User: A tyrosine on one strand of my target, a bacterial PqqD family protein, lies beneath the first helix of a 74-residue minibinder.

Target sequence: MKPETRFEVNEELVAAKVMDGEVVIINLSTGSYYTGNDVTGTLWPLIEGRCQVATMIELLCSHYDVPPARAAADLERLLHHLEAEQIIRPAGAAASSSPAAEVAPERQPYRVPEVEVFRDMAQLLALDPPMPDVGDIPWRRADERSHD

Starting binder: NSMSEEEKKELLKKLKRRAKVLSKVIELLSELIAAAEASGDVSDKQRERLAAYIKWFIKKRMTKEIVKAKIAAL

Backbone model:
Amino acid sequence: MKPETRFEVNEELVAAKVMDGEVVIINLSTGSYYTGNDVTGTLWPLIEGRCQVATMIELLCSHYDVPPARAAADLERLLHHLEAEQIIRPAGAAASSSPAAEVAPERQPYRVPEVEVFRDMAQLLALDPPMPDVGDIPWRRADERSHD
Amino acid sequence: NSMSEEEKKELLKKLKRRAKVLSKVIELLSELIAAAEASGDVSDKQRERLAAYIKWFIKKRMTKEIVKAKIAAL
Repeated sequence: MKPETRFEVNEELVAAKVMDGEVVIINLSTGSYYTGNDVTGTLWPLIEGRCQVATMIELLCSHYDVPPARAAADLERLLHHLEAEQIIRPAGAAASSSPAAEVAPERQPYRVPEVEVFRDMAQLLALDPPMPDVGDIPWRRADERSHD
Repeated sequence: NSMSEEEKKELLKKLKRRAKVLSKVIELLSELIAAAEASGDVSDKQRERLAAYIKWFIKKRMTKEIVKAKIAAL
């Protein structure tokens, strides 16, 4: 993977938010959802900002006790996984802003950045028809009922 | 039941973790629906899809809470 490579989030398919330092992701087209660990949560704003791979490696090495070669290999593995899940796609070189590398006062213990995949909703949707109106009452909005 | 205390403890830990994940997904989807309502830029079909997802996740979380409560009573 080239140092200048950039990715962007497939915002038409994917919603995500960092909560308590971890990222939660759902692919709205597939129904698959994901959690990323604390290191993935640290990387997530850089991915949203279309940062170069080189910048993300620098951040990992500045924030965590990890050699650059390991950080690069682990980041590449994460980015390929996210791309295979259609969470991210390659970005055009001209359409980006890079956040400045942060200076960390002290490195934290490193964990391999990963996402855990959950497909139970996606599997259920494939077996069942689209949500029937009778079985859906517990979540139905009150304003939908008031129009009828 | 024949489940050991160690197995029960591990199962409860997994269920608590999973319930947390489901709650985070529900929060995310609720924020998307609120944003869609405010913008008016979302079709009725997209709104229905988001509502169906939230309903599914709430039901799934409720099931995990019931199983957690049953195991804790053992």

How do they fit together?

Reply: The binder's first helix crosses the target's strands, with Arg18, Val21, Leu22 and Val25 around that tyrosine, target Tyr33. Its second helix reaches target loop residues, including Leu28 and Met121. All structures and binding effects here are computer predictions, not measurements. Each trial edits the parent, the best design so far.

User: Binder Trp56, in the second helix, rests on target Met121 and Leu124. Does W56Q leave affinity intact?

Reply: Predicted affinity actually increases, and W56Q joins the parent. Glutamine only grazes those residues, but the binder shifts, and its Arg49 reaches target Pro130 and hydrogen-bonds to the Pro129 backbone. Removing the bulky ring may allow a better overall fit.

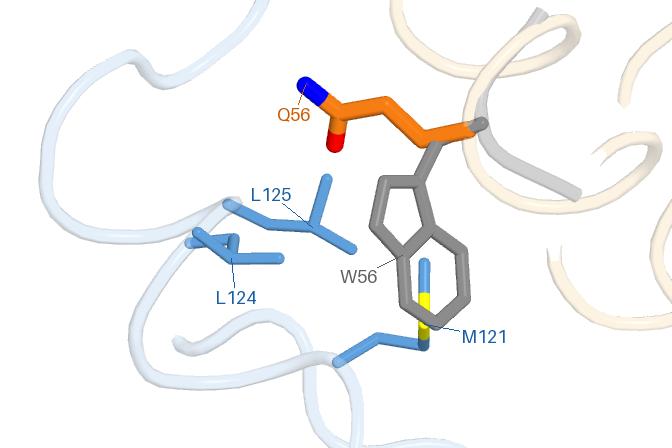
W56Q, with the old side chain gray, the new one orange, and target Met121, Leu124 and Leu125 blue. The close-ups each come from a single predicted structure, whose polar contacts are dashed; the description keeps to bonds found in a majority of the models.

User: Nearby, binder Tyr53 contacts target Ile26, Leu28, Leu125 and Pro130. Is Y53E predicted to strengthen or weaken binding?

Reply: It is predicted to weaken it greatly. Glutamate finds no lasting partner, and the pose moves. A short, charged side chain probably cannot replace a ring among these nonpolar residues.

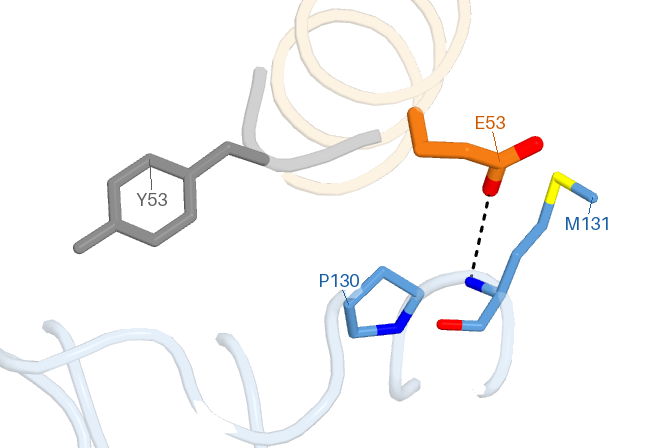
Y53E beside target Pro130 and Met131.

User: Binder Ser39, in the first helix, touches target Pro138. Up, down, or flat: binding after S39A?

Reply: Down, in the prediction. The proline contact disappears, as does binder Arg49's hydrogen bond to the target backbone. The hydroxyl may help seat this end of the helix.

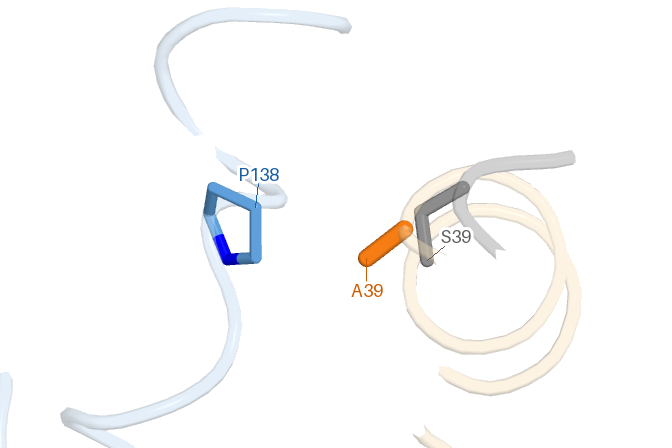
S39A beside target Pro138.

User: On the same helix, Glu27 forms a salt bridge with target Lys17 and touches Met19. Which direction does binding move with E27F?

Reply: Predicted binding moves downward. Phenylalanine lies against both residues, but the salt bridge goes, along with binder Arg49's hydrogen bond. Nonpolar contact seems a poor trade for the charge pair.

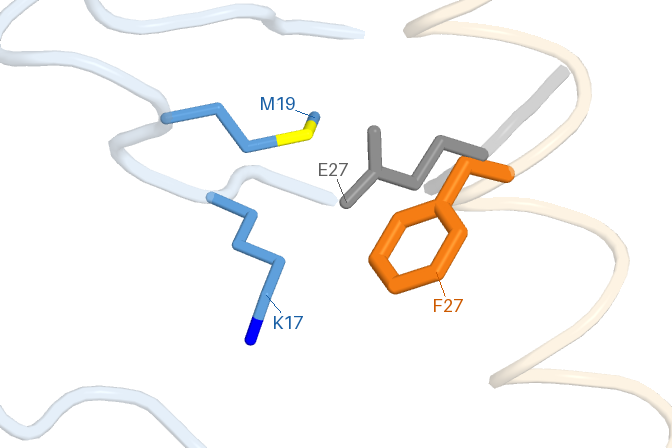
E27F beside target Lys17 and Met19.

User: Judge Y53R, which replaces the binder tyrosine on the target's nonpolar patch. Does binding drop?

Reply: Yes, predicted binding drops sharply. Arginine pairs with target Asp128 and touches Met131, leaving the original patch, while binder Val21 and Leu22 lose target Tyr33. The salt bridge apparently cannot repay the lost packing.

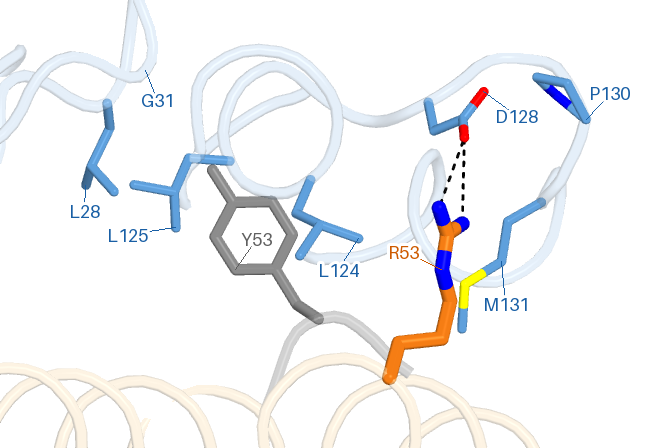
Y53R with target residues including Leu28, Asp128 and Met131.

User: The binder's own Leu28, in the first helix, sits on target Ala15, Ala16 and Val24. Would swapping in L28K be an upgrade?

Reply: No, a large predicted downgrade. Lysine keeps the alanine contacts and meets target Lys17 and Ile26, but the pose shifts and binder Arg18 loses its salt bridge to target Asp120. A positive charge on a nonpolar surface, next to another lysine, is probably costly.

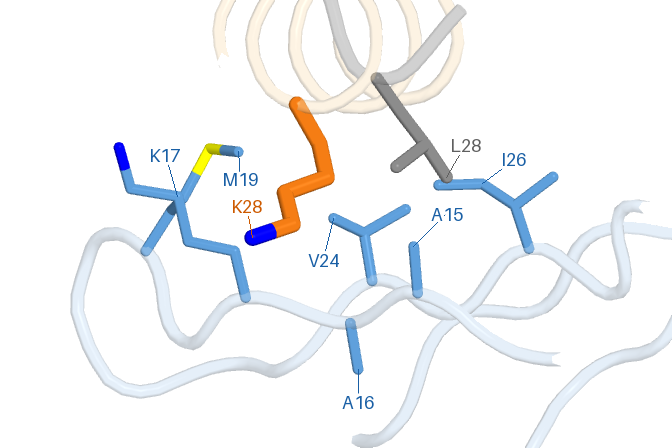
L28K with target residues including Ala15, Ala16, Lys17 and Ile26.

User: Does Y53P, removing the binder's ring from target Ile26, Leu28, Leu125 and Pro130, leave affinity intact?

Reply: No, computed affinity falls steeply. The binder moves, and proline retains only target Leu125. It covers less of the patch and, lacking a backbone amide hydrogen, may also distort the helix.

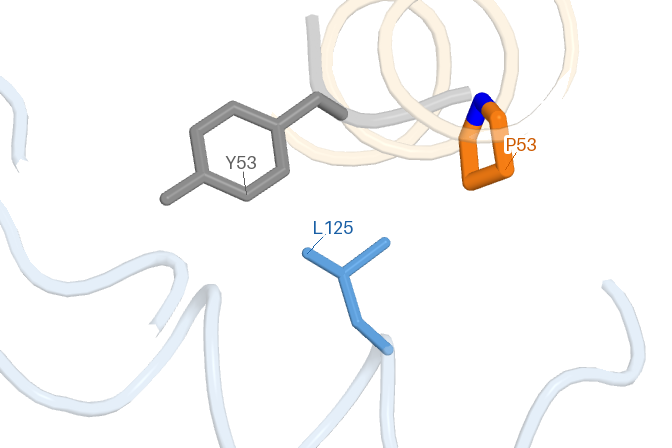
Y53P beside target Leu125.

User: Binder Arg17, in the first helix, forms a salt bridge with target Glu116. Should R17N strengthen or weaken binding?

Reply: Neither; predicted binding stays about the same, and the parent keeps arginine. Asparagine makes no stable contact, suggesting that this bridge contributes little.

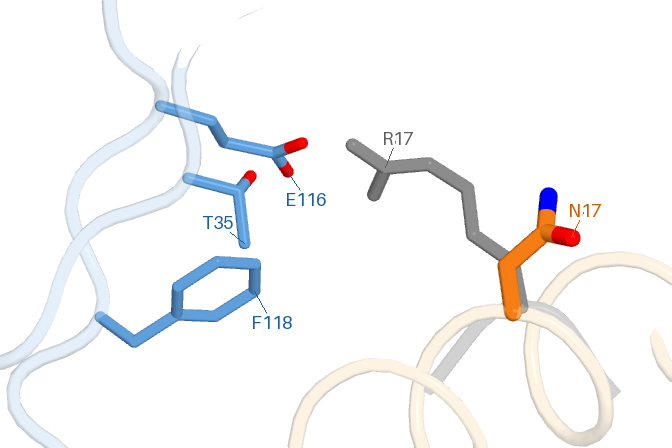
R17N near target Thr35, Glu116 and Phe118.

User: Y53I puts isoleucine where binder Tyr53 covers the nonpolar patch. Is binding up, down, or flat?

Reply: Down in the model, though less than with glutamate, arginine or proline. Isoleucine touches target Leu124 instead of the tyrosine's partners. Being nonpolar may soften the loss, but all these replacements suggest that the ring's shape and reach matter.

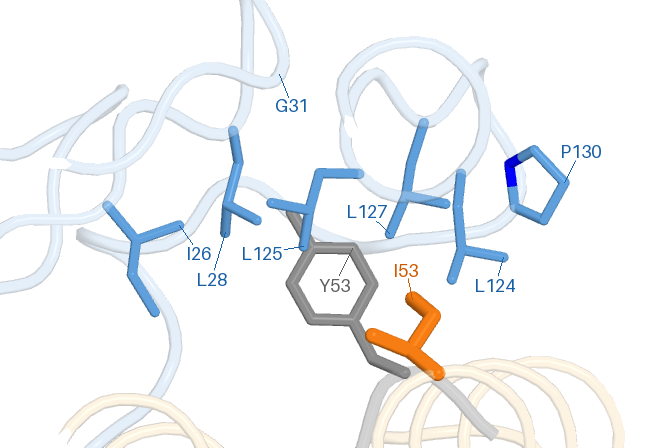
Y53I with target residues including Ile26, Leu28 and Leu124.

User: Binder Arg49, in the second helix, pairs with target Asp128, bonds to the Pro129 backbone and touches Pro130. Which way does R49M move binding?

Reply: Nowhere; the prediction stays flat, and arginine remains. Methionine meets target Leu28, Val134, Ile137 and Trp139, so new packing may offset the lost polar contacts. The Pro129 bond thus looks replaceable, and its loss need not explain the earlier declines.

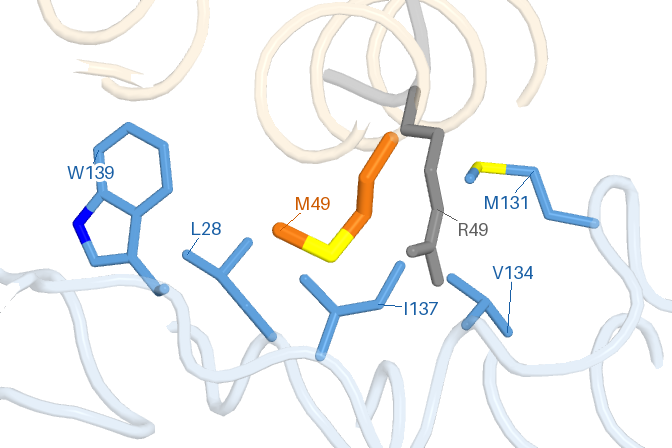
R49M with target Leu28, Met131, Val134, Ile137 and Trp139.

User: Phe57, on the binder's second helix, nestles against target Ile26, Tyr33, Met121 and Leu125. Does binding drop with F57Y?

Reply: No, predicted binding climbs greatly, and the parent becomes W56Q+F57Y. Tyr57 itself has no persistent target contact. The binder settles differently: its Arg18 and Arg49 hydrogen-bond to the backbones of target Arg119 and Glu11, respectively, and its Val25 gains target Ile26. Binder Arg18's bridge to target Asp120 is among the losses. The added hydroxyl may disfavor the old nonpolar seat and promote this arrangement.

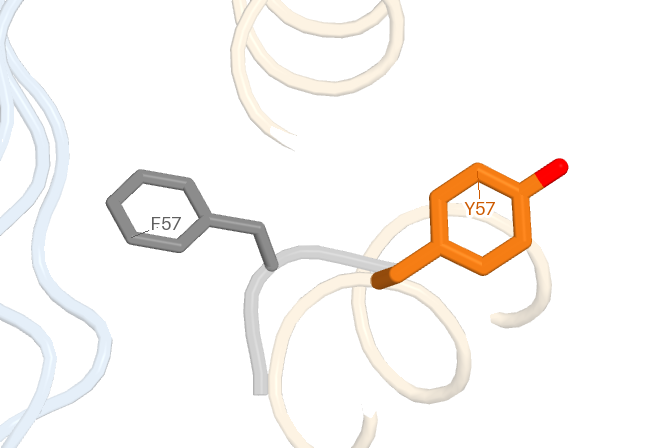
F57Y, with no target residue close enough to draw.

User: Binder Lys24, in the first helix, lies on target Met19 and Val24 and pairs with Glu22. Would K24N be an upgrade?

Reply: No, more of a wash in the prediction, so lysine stays. Asparagine loses the salt bridge but keeps both nonpolar neighbors, suggesting that the charge is dispensable.

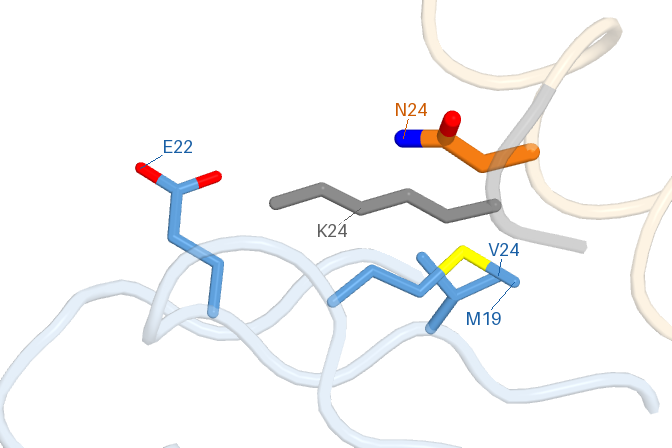
K24N beside target Met19, Glu22 and Val24.

User: Binder Gln56 now contacts target Ile26 and Leu28 and hydrogen-bonds to the latter's backbone. Does Q56S preserve affinity?

Reply: Yes, predicted affinity is intact, though the parent keeps glutamine. Serine merely brushes those residues, but a shift brings binder Ile58 onto target Trp139 and binder Thr63 onto target Met121, perhaps compensating.

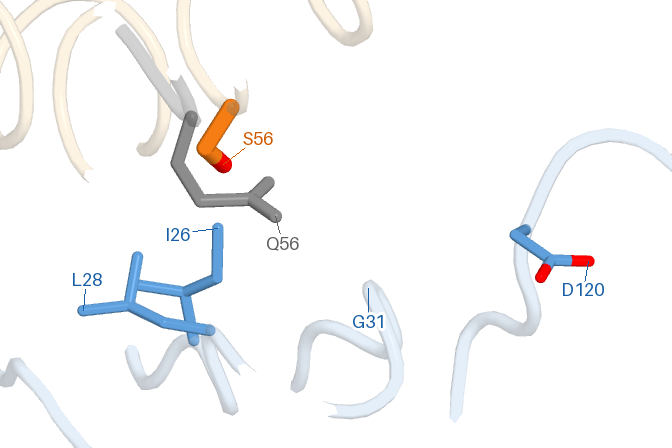
Q56S near target Ile26, Leu28, Gly31 and Asp120.

User: R17F replaces the binder arginine paired with target Glu116. Is binding expected to strengthen or weaken?

Reply: Neither; it is predicted to stay about level, and the edit is not kept. Phenylalanine rests against target Thr35 and Phe118, apparently gaining about as much as it gives up.

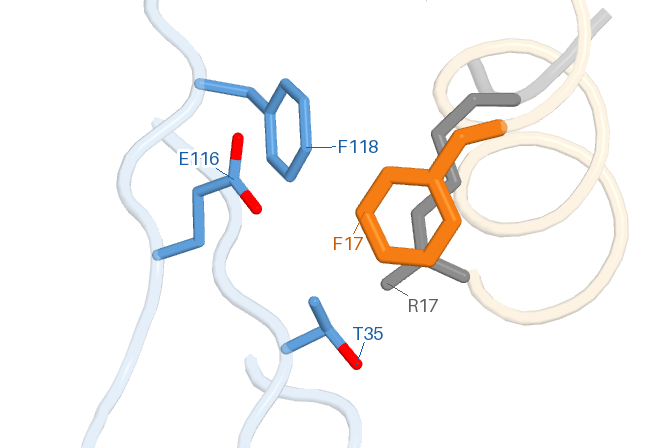
R17F beside target Thr35, Glu116 and Phe118.

User: Binder Glu48, in the second helix, has no regular target partner. Up, down, or flat after E48R?

Reply: Flat, as modelled, so the parent is unchanged. Arginine finds no partner either, which probably explains why reversing the charge matters so little.

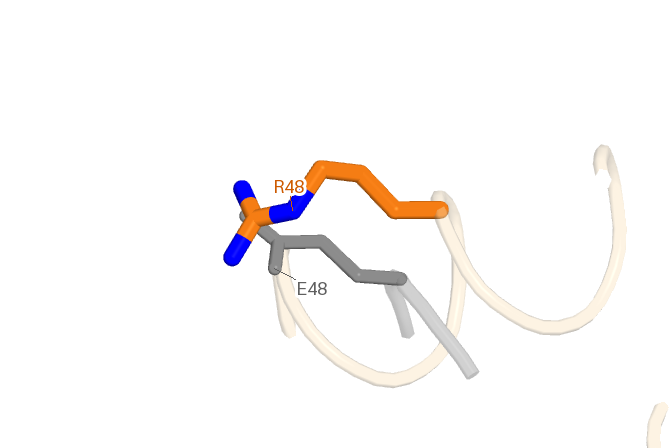
E48R, with no target residue near enough to show.

User: Binder Arg18 hydrogen-bonds to target Tyr33 and the Arg119 backbone, and leans on Phe118. Where does binding go with R18Y?

Reply: Far downward, by prediction. Tyrosine keeps the target Tyr33 bond and Phe118 contact and adds Leu124, but loses the backbone bond. Arginine's flexible reach and positive charge, near target Asp120, probably suit this spot better than a rigid, neutral ring.

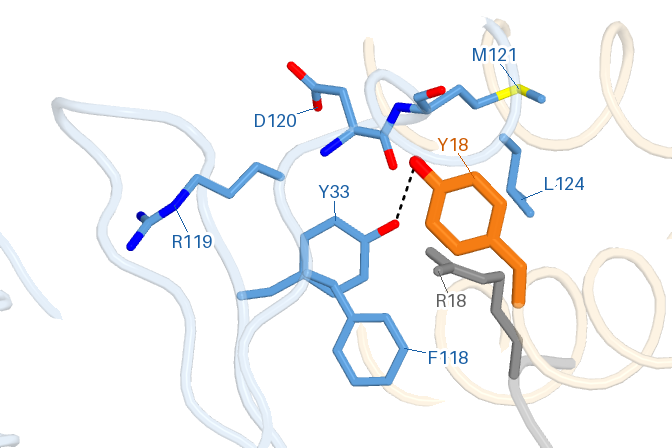
R18Y with target residues including Tyr33, Phe118, Arg119 and Leu124.

User: Binder Ala52, in the second helix, just skims target Leu28. Does A52L make binding drop?

Reply: No, predicted binding holds steady, and alanine stays. The pose shifts and contacts form elsewhere, yet leucine still hardly reaches target Leu28, so its extra bulk seems unused.

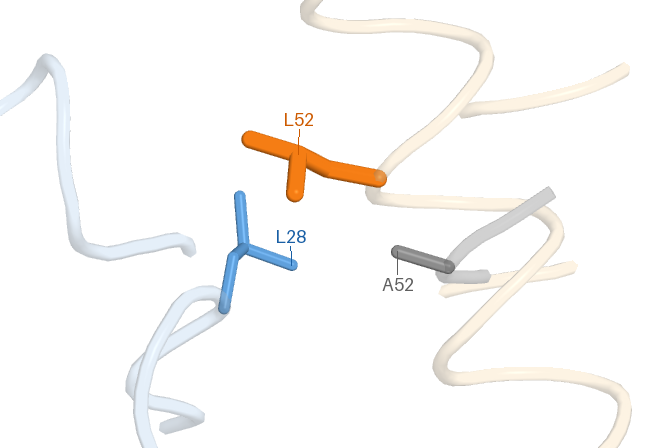
A52L near target Leu28.

User: Binder Glu31, in the first helix, forms a salt bridge with target Lys17. Suppose someone swaps in E31G: is that an upgrade?

Reply: No, a predicted wash, and it is not carried forward. Glycine loses the bridge and adds nothing. The contacts do not explain why that is tolerated.

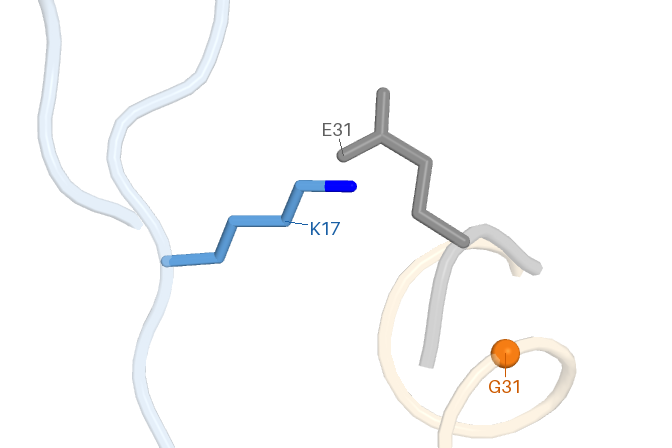
E31G near target Lys17.

User: Which design is best overall?

Reply: W56Q+F57Y, predicted to bind far better than the start, with a confidently modelled interface.

Its sequence: NSMSEEEKKELLKKLKRRAKVLSKVIELLSELIAAAEASGDVSDKQRERLAAYIKQYIKKRMTKEIVKAKIAAL

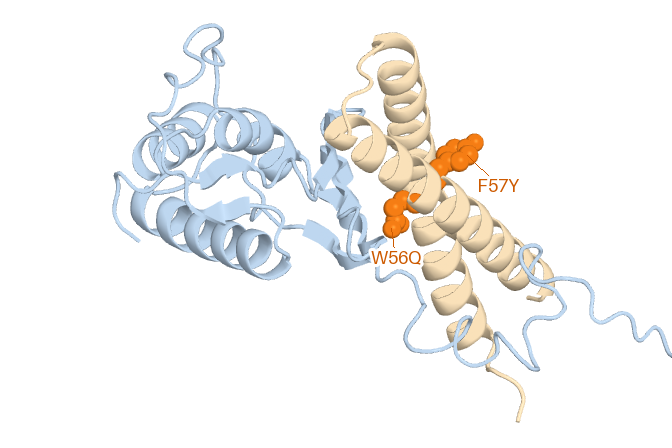
The final complex, with the target pale blue, the binder pale orange and the W56Q+F57Y side chains as orange spheres.

User: What does this target want from a binder?

Reply: The predictions favor a nonpolar helix face across the target's strands: binder Val21, Leu22 and Val25 around target Tyr33, binder Leu29 on target Ile26, and binder Leu28 over target Ala15 and Ala16. Of those binder residues, only Leu28 is tested by an edit. They also favor binder Arg18, bonding to target Tyr33 and the Arg119 backbone.

On the binder's second helix, they favor Tyr53 against target Leu28, a smaller polar residue in place of Trp56, and tyrosine at 57, apparently through its effect on the pose. In that pose, binder Arg49, Gln56 and Lys60 all hydrogen-bond to the target backbone.

Binder positions 17, 24, 31, 48 and 52 tolerate the edits tried, so several salt bridges appear optional. The predictions argue against tyrosine at binder position 18 and, judging from trials before F57Y, against lysine at 28, phenylalanine at 27, alanine at 39, and replacing Tyr53, especially with a charged residue or proline.